What makes a binder better against L-dopachrome isomerase from Acari

The surface covered here lies near the end of the target's chain, where helix and loop meet. It is mostly greasy, with an acidic residue and a lysine close by, so a binder needs both oily side chains and well-placed charges. The target is L-dopachrome isomerase from Acari, and the binder is a small helical protein of 73 residues. All structures and binding effects described here come from computation, not from laboratory measurement.

Target sequence: MPVFVVNTNVKDVPKDFKQLATEAVAKSLGKPVSYVAVQVNAGQNLSFGGTDEPAALCDLTSIGALSVESNKKHSKALMNLLEKQLGVSSQRVYISFHNLNKADIGFSGTTFDDLM
Starting binder sequence: SEEEREDYERREGLKEALKSFPELLAEYQYFQRKHERLYESGEISKEEYRARMKILDDYYEPEYEEKKRQAEQ

Predicted structure:
Amino acid sequence: MPVFVVNTNVKDVPKDFKQLATEAVAKSLGKPVSYVAVQVNAGQNLSFGGTDEPAALCDLTSIGALSVESNKKHSKALMNLLEKQLGVSSQRVYISFHNLNKADIGFSGTTFDDLM
Amino acid sequence: SEEEREDYERREGLKEALKSFPELLAEYQYFQRKHERLYESGEISKEEYRARMKILDDYYEPEYEEKKRQAEQ
């Protein structure tokens, strides 16, 4: 049920980035890859610290697997991904973490509160 | 079928492991019984029942592993 959204001013995103991000999210959260969704919004008009150097504004949504300690691990893993694949320094990335209840995510015509 | 036997064995192993965390087991069994009732009543197909049970197993297995990790600290 994880959703990872990347908004970046980087224009050239590797074609396999969504696959690599899916694997990184799944590994970091301990969730199957088949439940991970990834969206990349490249070439966005954004700044960080008042400059236009490469940057990213990210969201990671999950039903659980998000905590003070876990989020430190996720931040490290996902910022390594962004630096390696997009050339964005970890000093120019914010990741917002959204720990949702099962009832807050719809799937299969219902919510995960109905499914699990 | 062989796939059904593998699913059954995985599920039984998970339920045995969940006994160490009774609140997780109770949640798991609530949904297992719910999905069984829906299938037995004809409200969902066998394919949909199997999909729901896979989602359930895929969710609670990592939940067990996390609870186990926390308890070992």

In the starting model, the binder's second and third helices do the work. On helix 2, F31 lies against the target's L115 and M116, K34 forms a salt bridge with the target's D114, and H35 contacts L115 and hydrogen-bonds to its backbone. On helix 3, R52 pairs with D114 and touches L115, while I55, L56 and Y59 cover M116. D58 and Y60 add hydrogen bonds to the target's Y35 and K102, and Y60 also bonds to the backbone of M116. Each mutant below is compared with the running best, which at first is this starting design.

Would Y to F at position 59, on helix 3, be considered an affinity-maturing change?
Result: No, it is predicted to erode affinity, and by a wide margin. Y59 sits against the target's K102 and M116. For F59 the model offers no placement that can be trusted. The mutation removes only a hydroxyl, so the likely loss is polar character beside a charged lysine. The running best is unchanged.

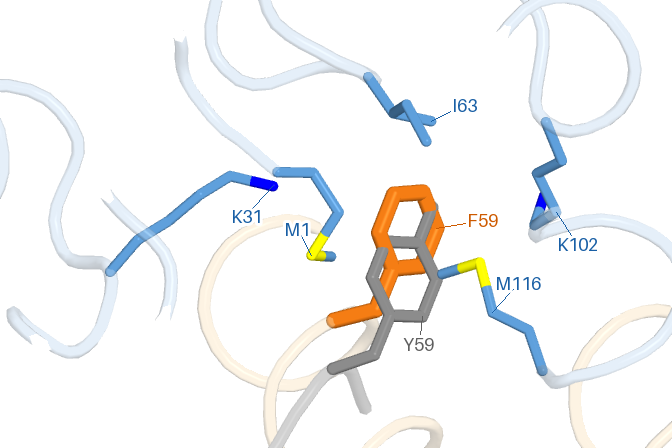
Y to F at position 59, with the old side chain in gray, the new one in orange and the target's M1, K31, I63, K102 and M116 in blue. Dashes in these pictures mark polar contacts in a single prediction; a bond that most other predictions lack is treated as absent in the text.

Will L to V at position 56, on helix 3, let the binder engage the target more strongly?
Result: No, less strongly, according to the prediction. L56 rests on the target's M116, and the model cannot place V56 there with confidence. Valine is shorter than leucine, so it probably fills the greasy contact less well. The running best stays as it was.

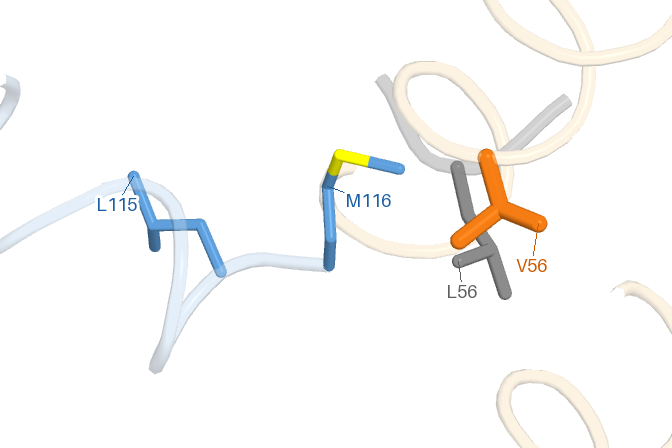
L to V at position 56, shown with the target's L115 and M116.

Weaker or stronger: the binder with S to A at position 20, on helix 1?
Result: Stronger, by prediction. Neither S20 nor A20 has a steady contact with the target, so the interface does not explain the gain. Alanine favors helices more than serine does, and a steadier helix 1 is one possible reason. S20A is carried forward in the running best.

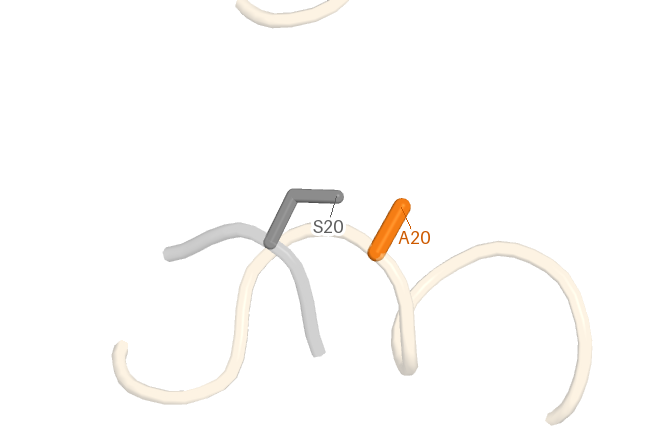
S to A at position 20, where no target residue is close enough to be drawn.

Would P to G at position 62, on helix 3, be considered an affinity-maturing change?
Result: No, predicted affinity stays about flat. P62 only grazes the target's G30 and P32, and G62 has no steady contact at all. So little was touching here that there was probably little to lose. The mutation is not kept.

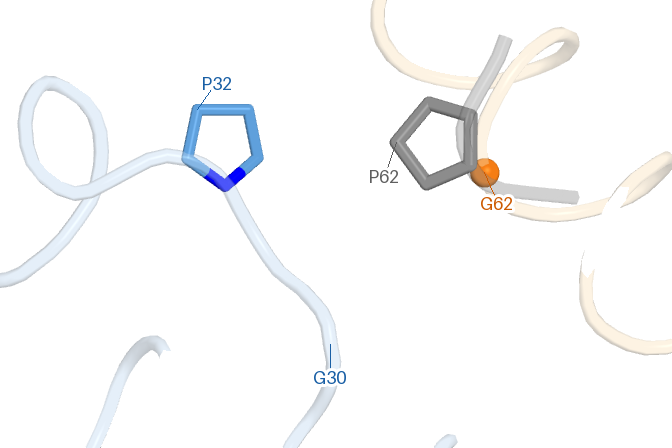
P to G at position 62, shown with the target's G30 and P32.

Will H to N at position 35, on helix 2, let the binder engage the target more strongly?
Result: No, less strongly, as modelled. H35 contacts the target's L115 and hydrogen-bonds to its backbone; N35 does neither and has only a slight contact with M116. The whole binder also shifts, and K34 gives up its salt bridge with D114 for hydrogen bonds to the backbones of D113 and M116. Asparagine is smaller and lacks the ring, which may be why it cannot hold the same place. The running best keeps H35.

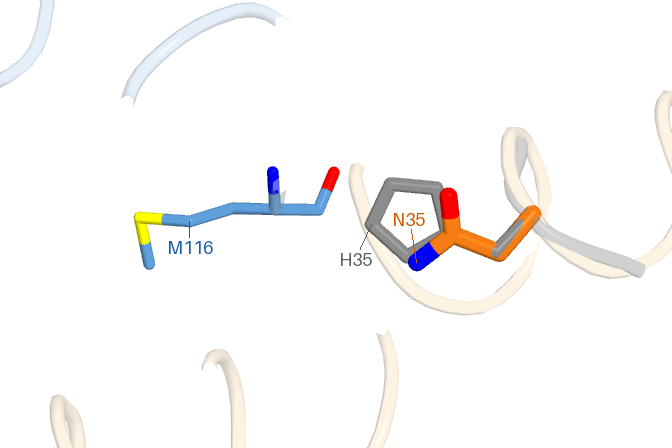
H to N at position 35, with the old binder laid onto the new pose and the target's M116 drawn.

Weaker or stronger: the binder with Y to H at position 59?
Result: Weaker, and the predicted drop is large. Y59 again starts against the target's K102 and M116, and the model finds no reliable position for H59. Histidine is polar but smaller than tyrosine, so it may cover too little of this surface. Y59 remains in the running best.

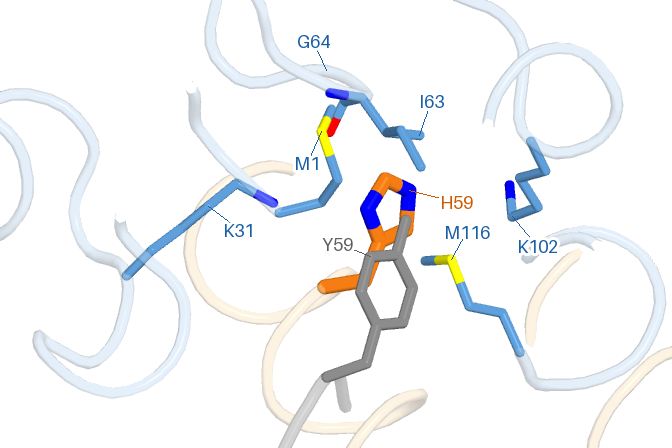
Y to H at position 59, shown with the target's M1, K31, I63, G64, K102 and M116.

Would R to W at position 52, on helix 3, be considered an affinity-maturing change?
Result: No, it is predicted to erode affinity. R52 forms a salt bridge with the target's D114 and lies on L115. W52 keeps L115 and adds F107 and F112, yet it has no charge to offer D114. The new greasy contacts seemingly do not make up for that lost pairing. The mutation is dropped.

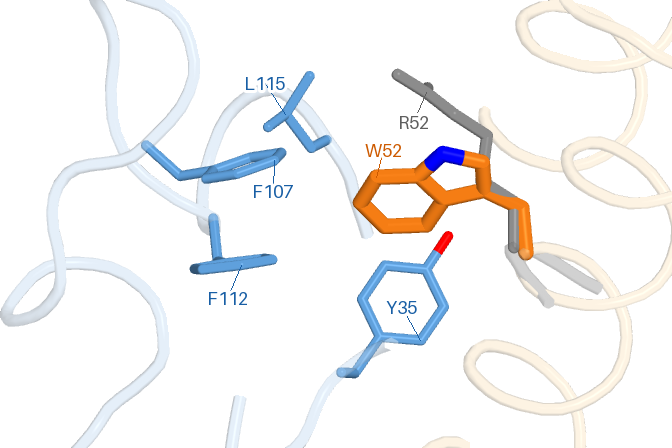
R to W at position 52, with the old binder laid onto the new pose and the target's Y35, F107, F112 and L115 drawn.

Will R to N at position 52 let the binder engage the target more strongly?
Result: No, less strongly, the model predicts. The salt bridge to the target's D114 disappears, and N52 makes only faint contact with L115. Asparagine is polar but uncharged, as well as shorter, so the missing positive charge is again the likely cause. R52 stays in the running best.

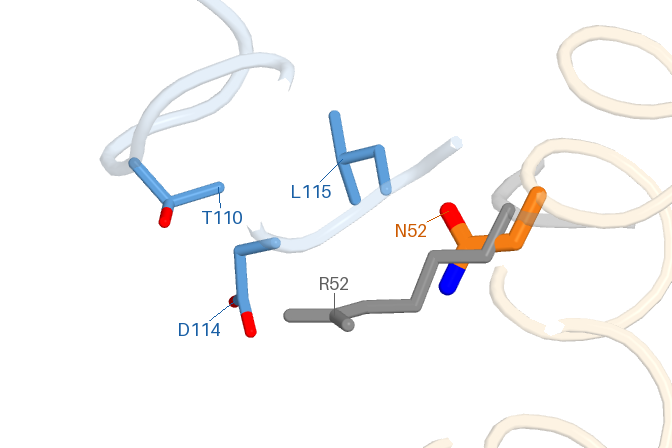
R to N at position 52, shown with the target's T110, D114 and L115.

Weaker or stronger: the binder with P to L at position 62?
Result: Weaker, by prediction. P62 grazes the target's G30 and P32, whereas L62 lies against K31. The larger side chain gains a contact, but I55 loses its hold on L115 in the same model. The contacts are mixed and do not settle the cause. The running best keeps P62.

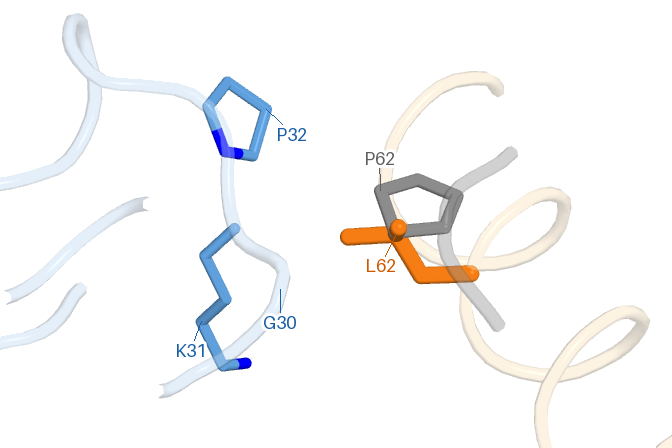
P to L at position 62, shown with the target's G30, K31 and P32.

Would Y to W at position 59 be considered an affinity-maturing change?
Result: Yes, it is predicted to mature affinity. W59 keeps the contacts with the target's K102 and M116 and reaches M1 and I63 as well, though I55 loses a contact with F112. Tryptophan is larger than tyrosine and still has a polar group in its ring, which would suit a patch that is mostly greasy but includes a lysine. Y59W joins S20A in the running best.

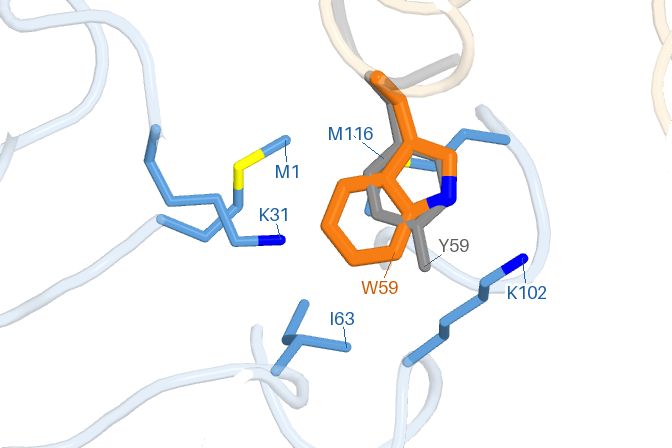
Y to W at position 59, shown with the target's M1, K31, I63, K102 and M116.

Will K to P at position 34, on helix 2, let the binder engage the target more strongly?
Result: No, far less strongly, as predicted. K34 makes a salt bridge with the target's D114 and a hydrogen bond to its backbone, and P34 has no trustworthy placement. Proline carries no charge and tends to disrupt helices, so either fault could contribute. K34 is retained.

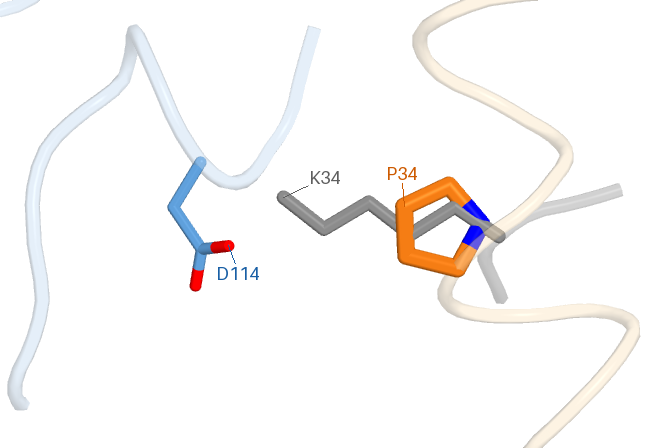
K to P at position 34, with the mutant laid onto the earlier design's pose and the target's D114 drawn.

Weaker or stronger: the binder with G to R at position 13 on helix 1, F to H at position 31 on helix 2, and E to K at position 43 in a loop?
Result: Weaker, with a large predicted loss. Positions 13 and 43 have no steady target contact before or after. F31 covers the target's D114, L115 and M116, while H31 keeps only M116, and K34 loses its salt bridge with D114. The contacts point toward position 31, but three mutations made together cannot be told apart. None is kept.

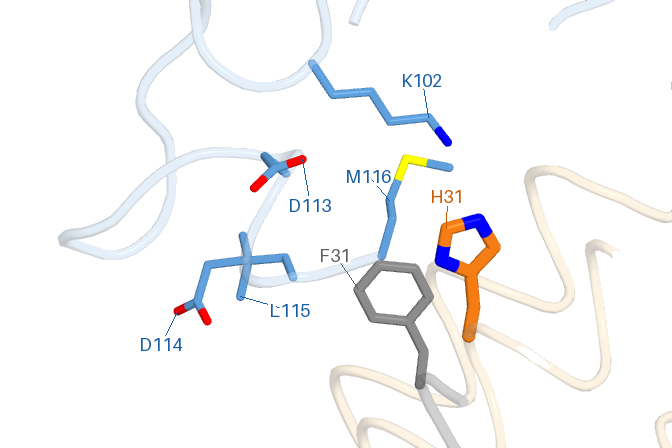
F to H at position 31 in the triple mutant, shown with the target's K102, D113, D114, L115 and M116.

Would F to H at position 31, alone, be considered an affinity-maturing change?
Result: No, it is predicted to erode affinity greatly. H31 again keeps M116 but gives up D114 and L115, and K34 again loses its salt bridge with D114. R52 gains a hydrogen bond to the backbone of D114, without rescuing the design. Histidine is smaller and more polar than phenylalanine, so it probably suits this greasy spot poorly. This mutation is enough for a large loss by itself. F31 stays.

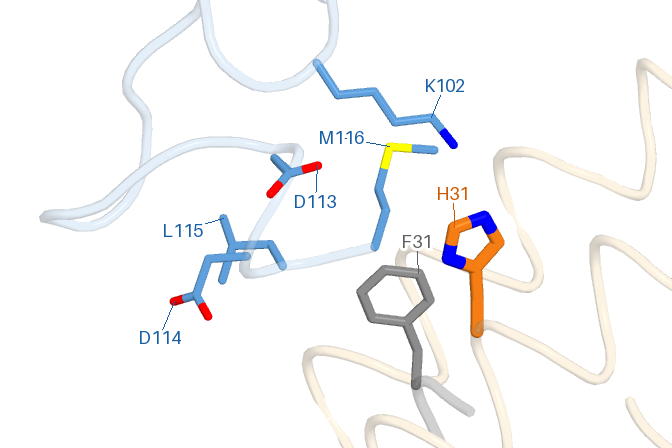
F to H at position 31 as a single mutation, shown with the target's K102, D113, D114, L115 and M116.

Will K to V at position 54, on helix 3, let the binder engage the target more strongly?
Result: No, about as strongly, the model suggests. Both K54 and V54 make only marginal contact with the target's Y35. I55 loses its contact with M116, yet the ranking hardly moves. The lysine's charge has no partner here, which may be why it is not missed. The running best is unchanged.

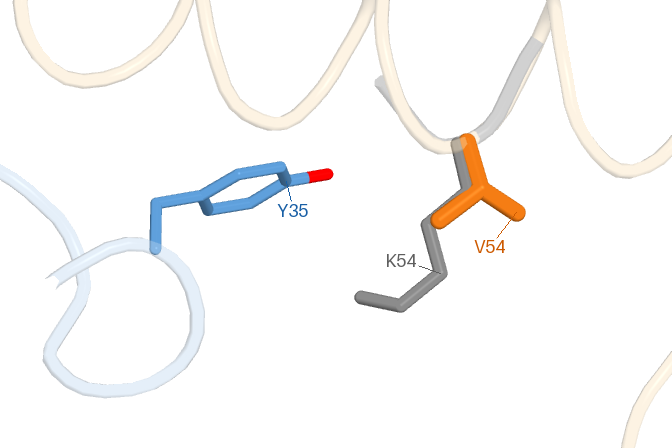
K to V at position 54, shown with the target's Y35.

Weaker or stronger: the binder with A to M at position 51, on helix 3?
Result: Stronger, by prediction. A51 has no steady contact, and M51 just reaches the target's S108. Methionine is longer and greasier than alanine, so it may bury a little more surface, though so slight a contact explains the gain only in part. A51M joins S20A and Y59W in the running best.

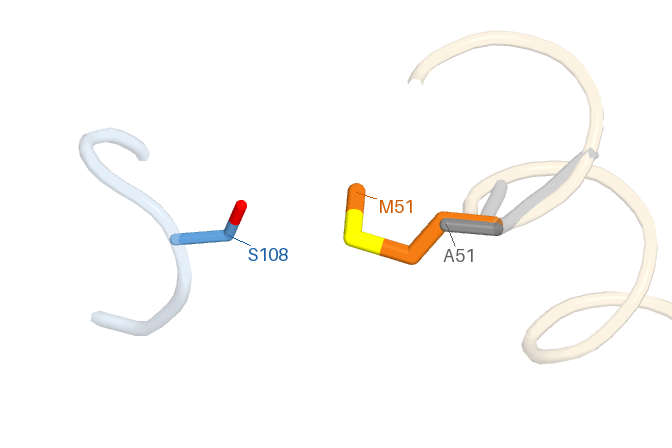
A to M at position 51, shown with the target's S108.

Would G to R at position 13, alone, be considered an affinity-maturing change?
Result: No, predicted affinity stays about flat. Neither G13 nor R13 has a steady contact with the target. A charge placed away from the interface has no clear partner there, which fits the lack of effect. G13 remains.

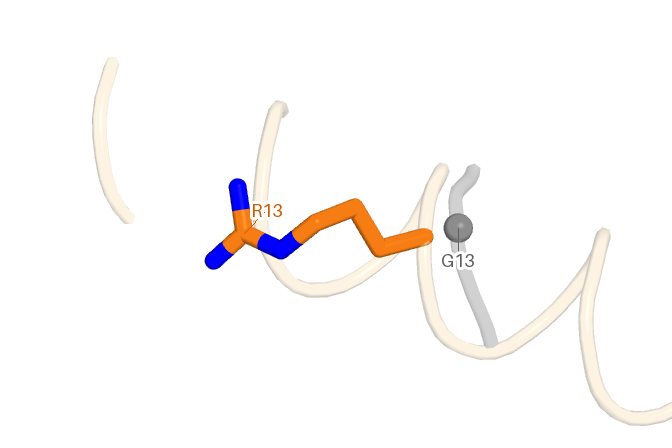
G to R at position 13, where no target residue is close enough to be drawn.

Will A to E at position 26, Y to H at position 28 and F to Y at position 31, all on helix 2, let the binder engage the target more strongly?
Result: Yes, more strongly, as predicted. Positions 26 and 28 have no steady target contact before or after. Y31 still covers L115 and M116, and it gains a hydrogen bond to the backbone of D113; Y60 also regains one to the backbone of M116. A tyrosine keeps the aromatic ring and adds a hydroxyl, a plausible source of the gain, but no mutant separates the three mutations. All three enter the running best.

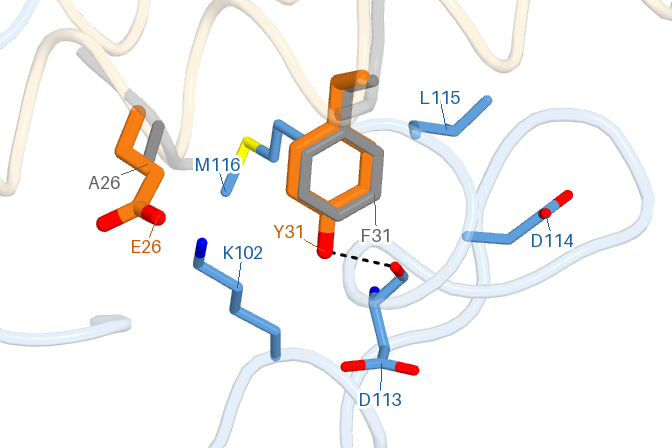
F to Y at position 31 and A to E at position 26, shown with the target's K102, D113, D114, L115 and M116.

The overall best is therefore the last running best, with S20A, A26E, Y28H, F31Y, A51M and Y59W. It is predicted to bind far better than the starting design, and its modelled interface is confident.

Final binder sequence: SEEEREDYERREGLKEALKAFPELLEEHQYYQRKHERLYESGEISKEEYRMRMKILDDWYEPEYEEKKRQAEQ

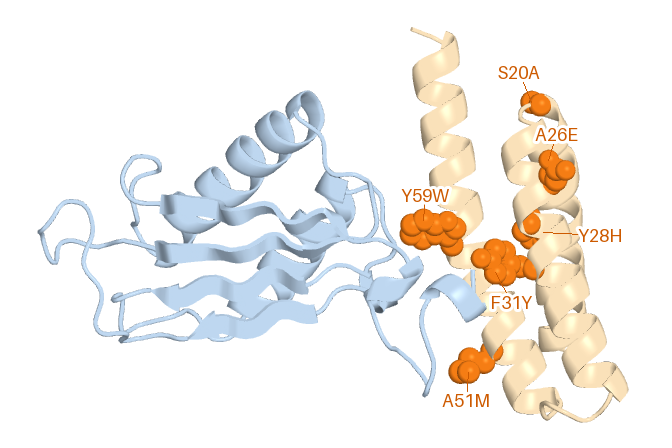
The whole final complex, with the target in pale blue, the binder in pale orange and the side chains that differ from the start as orange spheres.

What does this target want from a binder? The predictions favor a greasy, aromatic core framed by positive charge. Position 59 needs a large aromatic side chain with some polar character: W did best, Y was acceptable, and F and H fell far behind. Position 31 also favors an aromatic ring over the target's L115 and M116. F works there and H does not, while Y looks promising, though it was tested only alongside two other mutations. Position 56 prefers L to the shorter V.

The target's D114 calls for positive charge. R52 lost ground as either W or N, and K34 lost heavily as P, although proline's effect on the helix clouds that lesson. H35 is better kept than changed to N.

Elsewhere there is more freedom. Position 62 tolerates G but not L, position 54 accepts V, and position 13 accepts R, none of them with a predicted gain. S20A and A51M show that improvement can come from positions with little or no contact, for reasons the model leaves partly open. The changes to avoid are those that shrink the greasy contacts or remove the charges facing D114.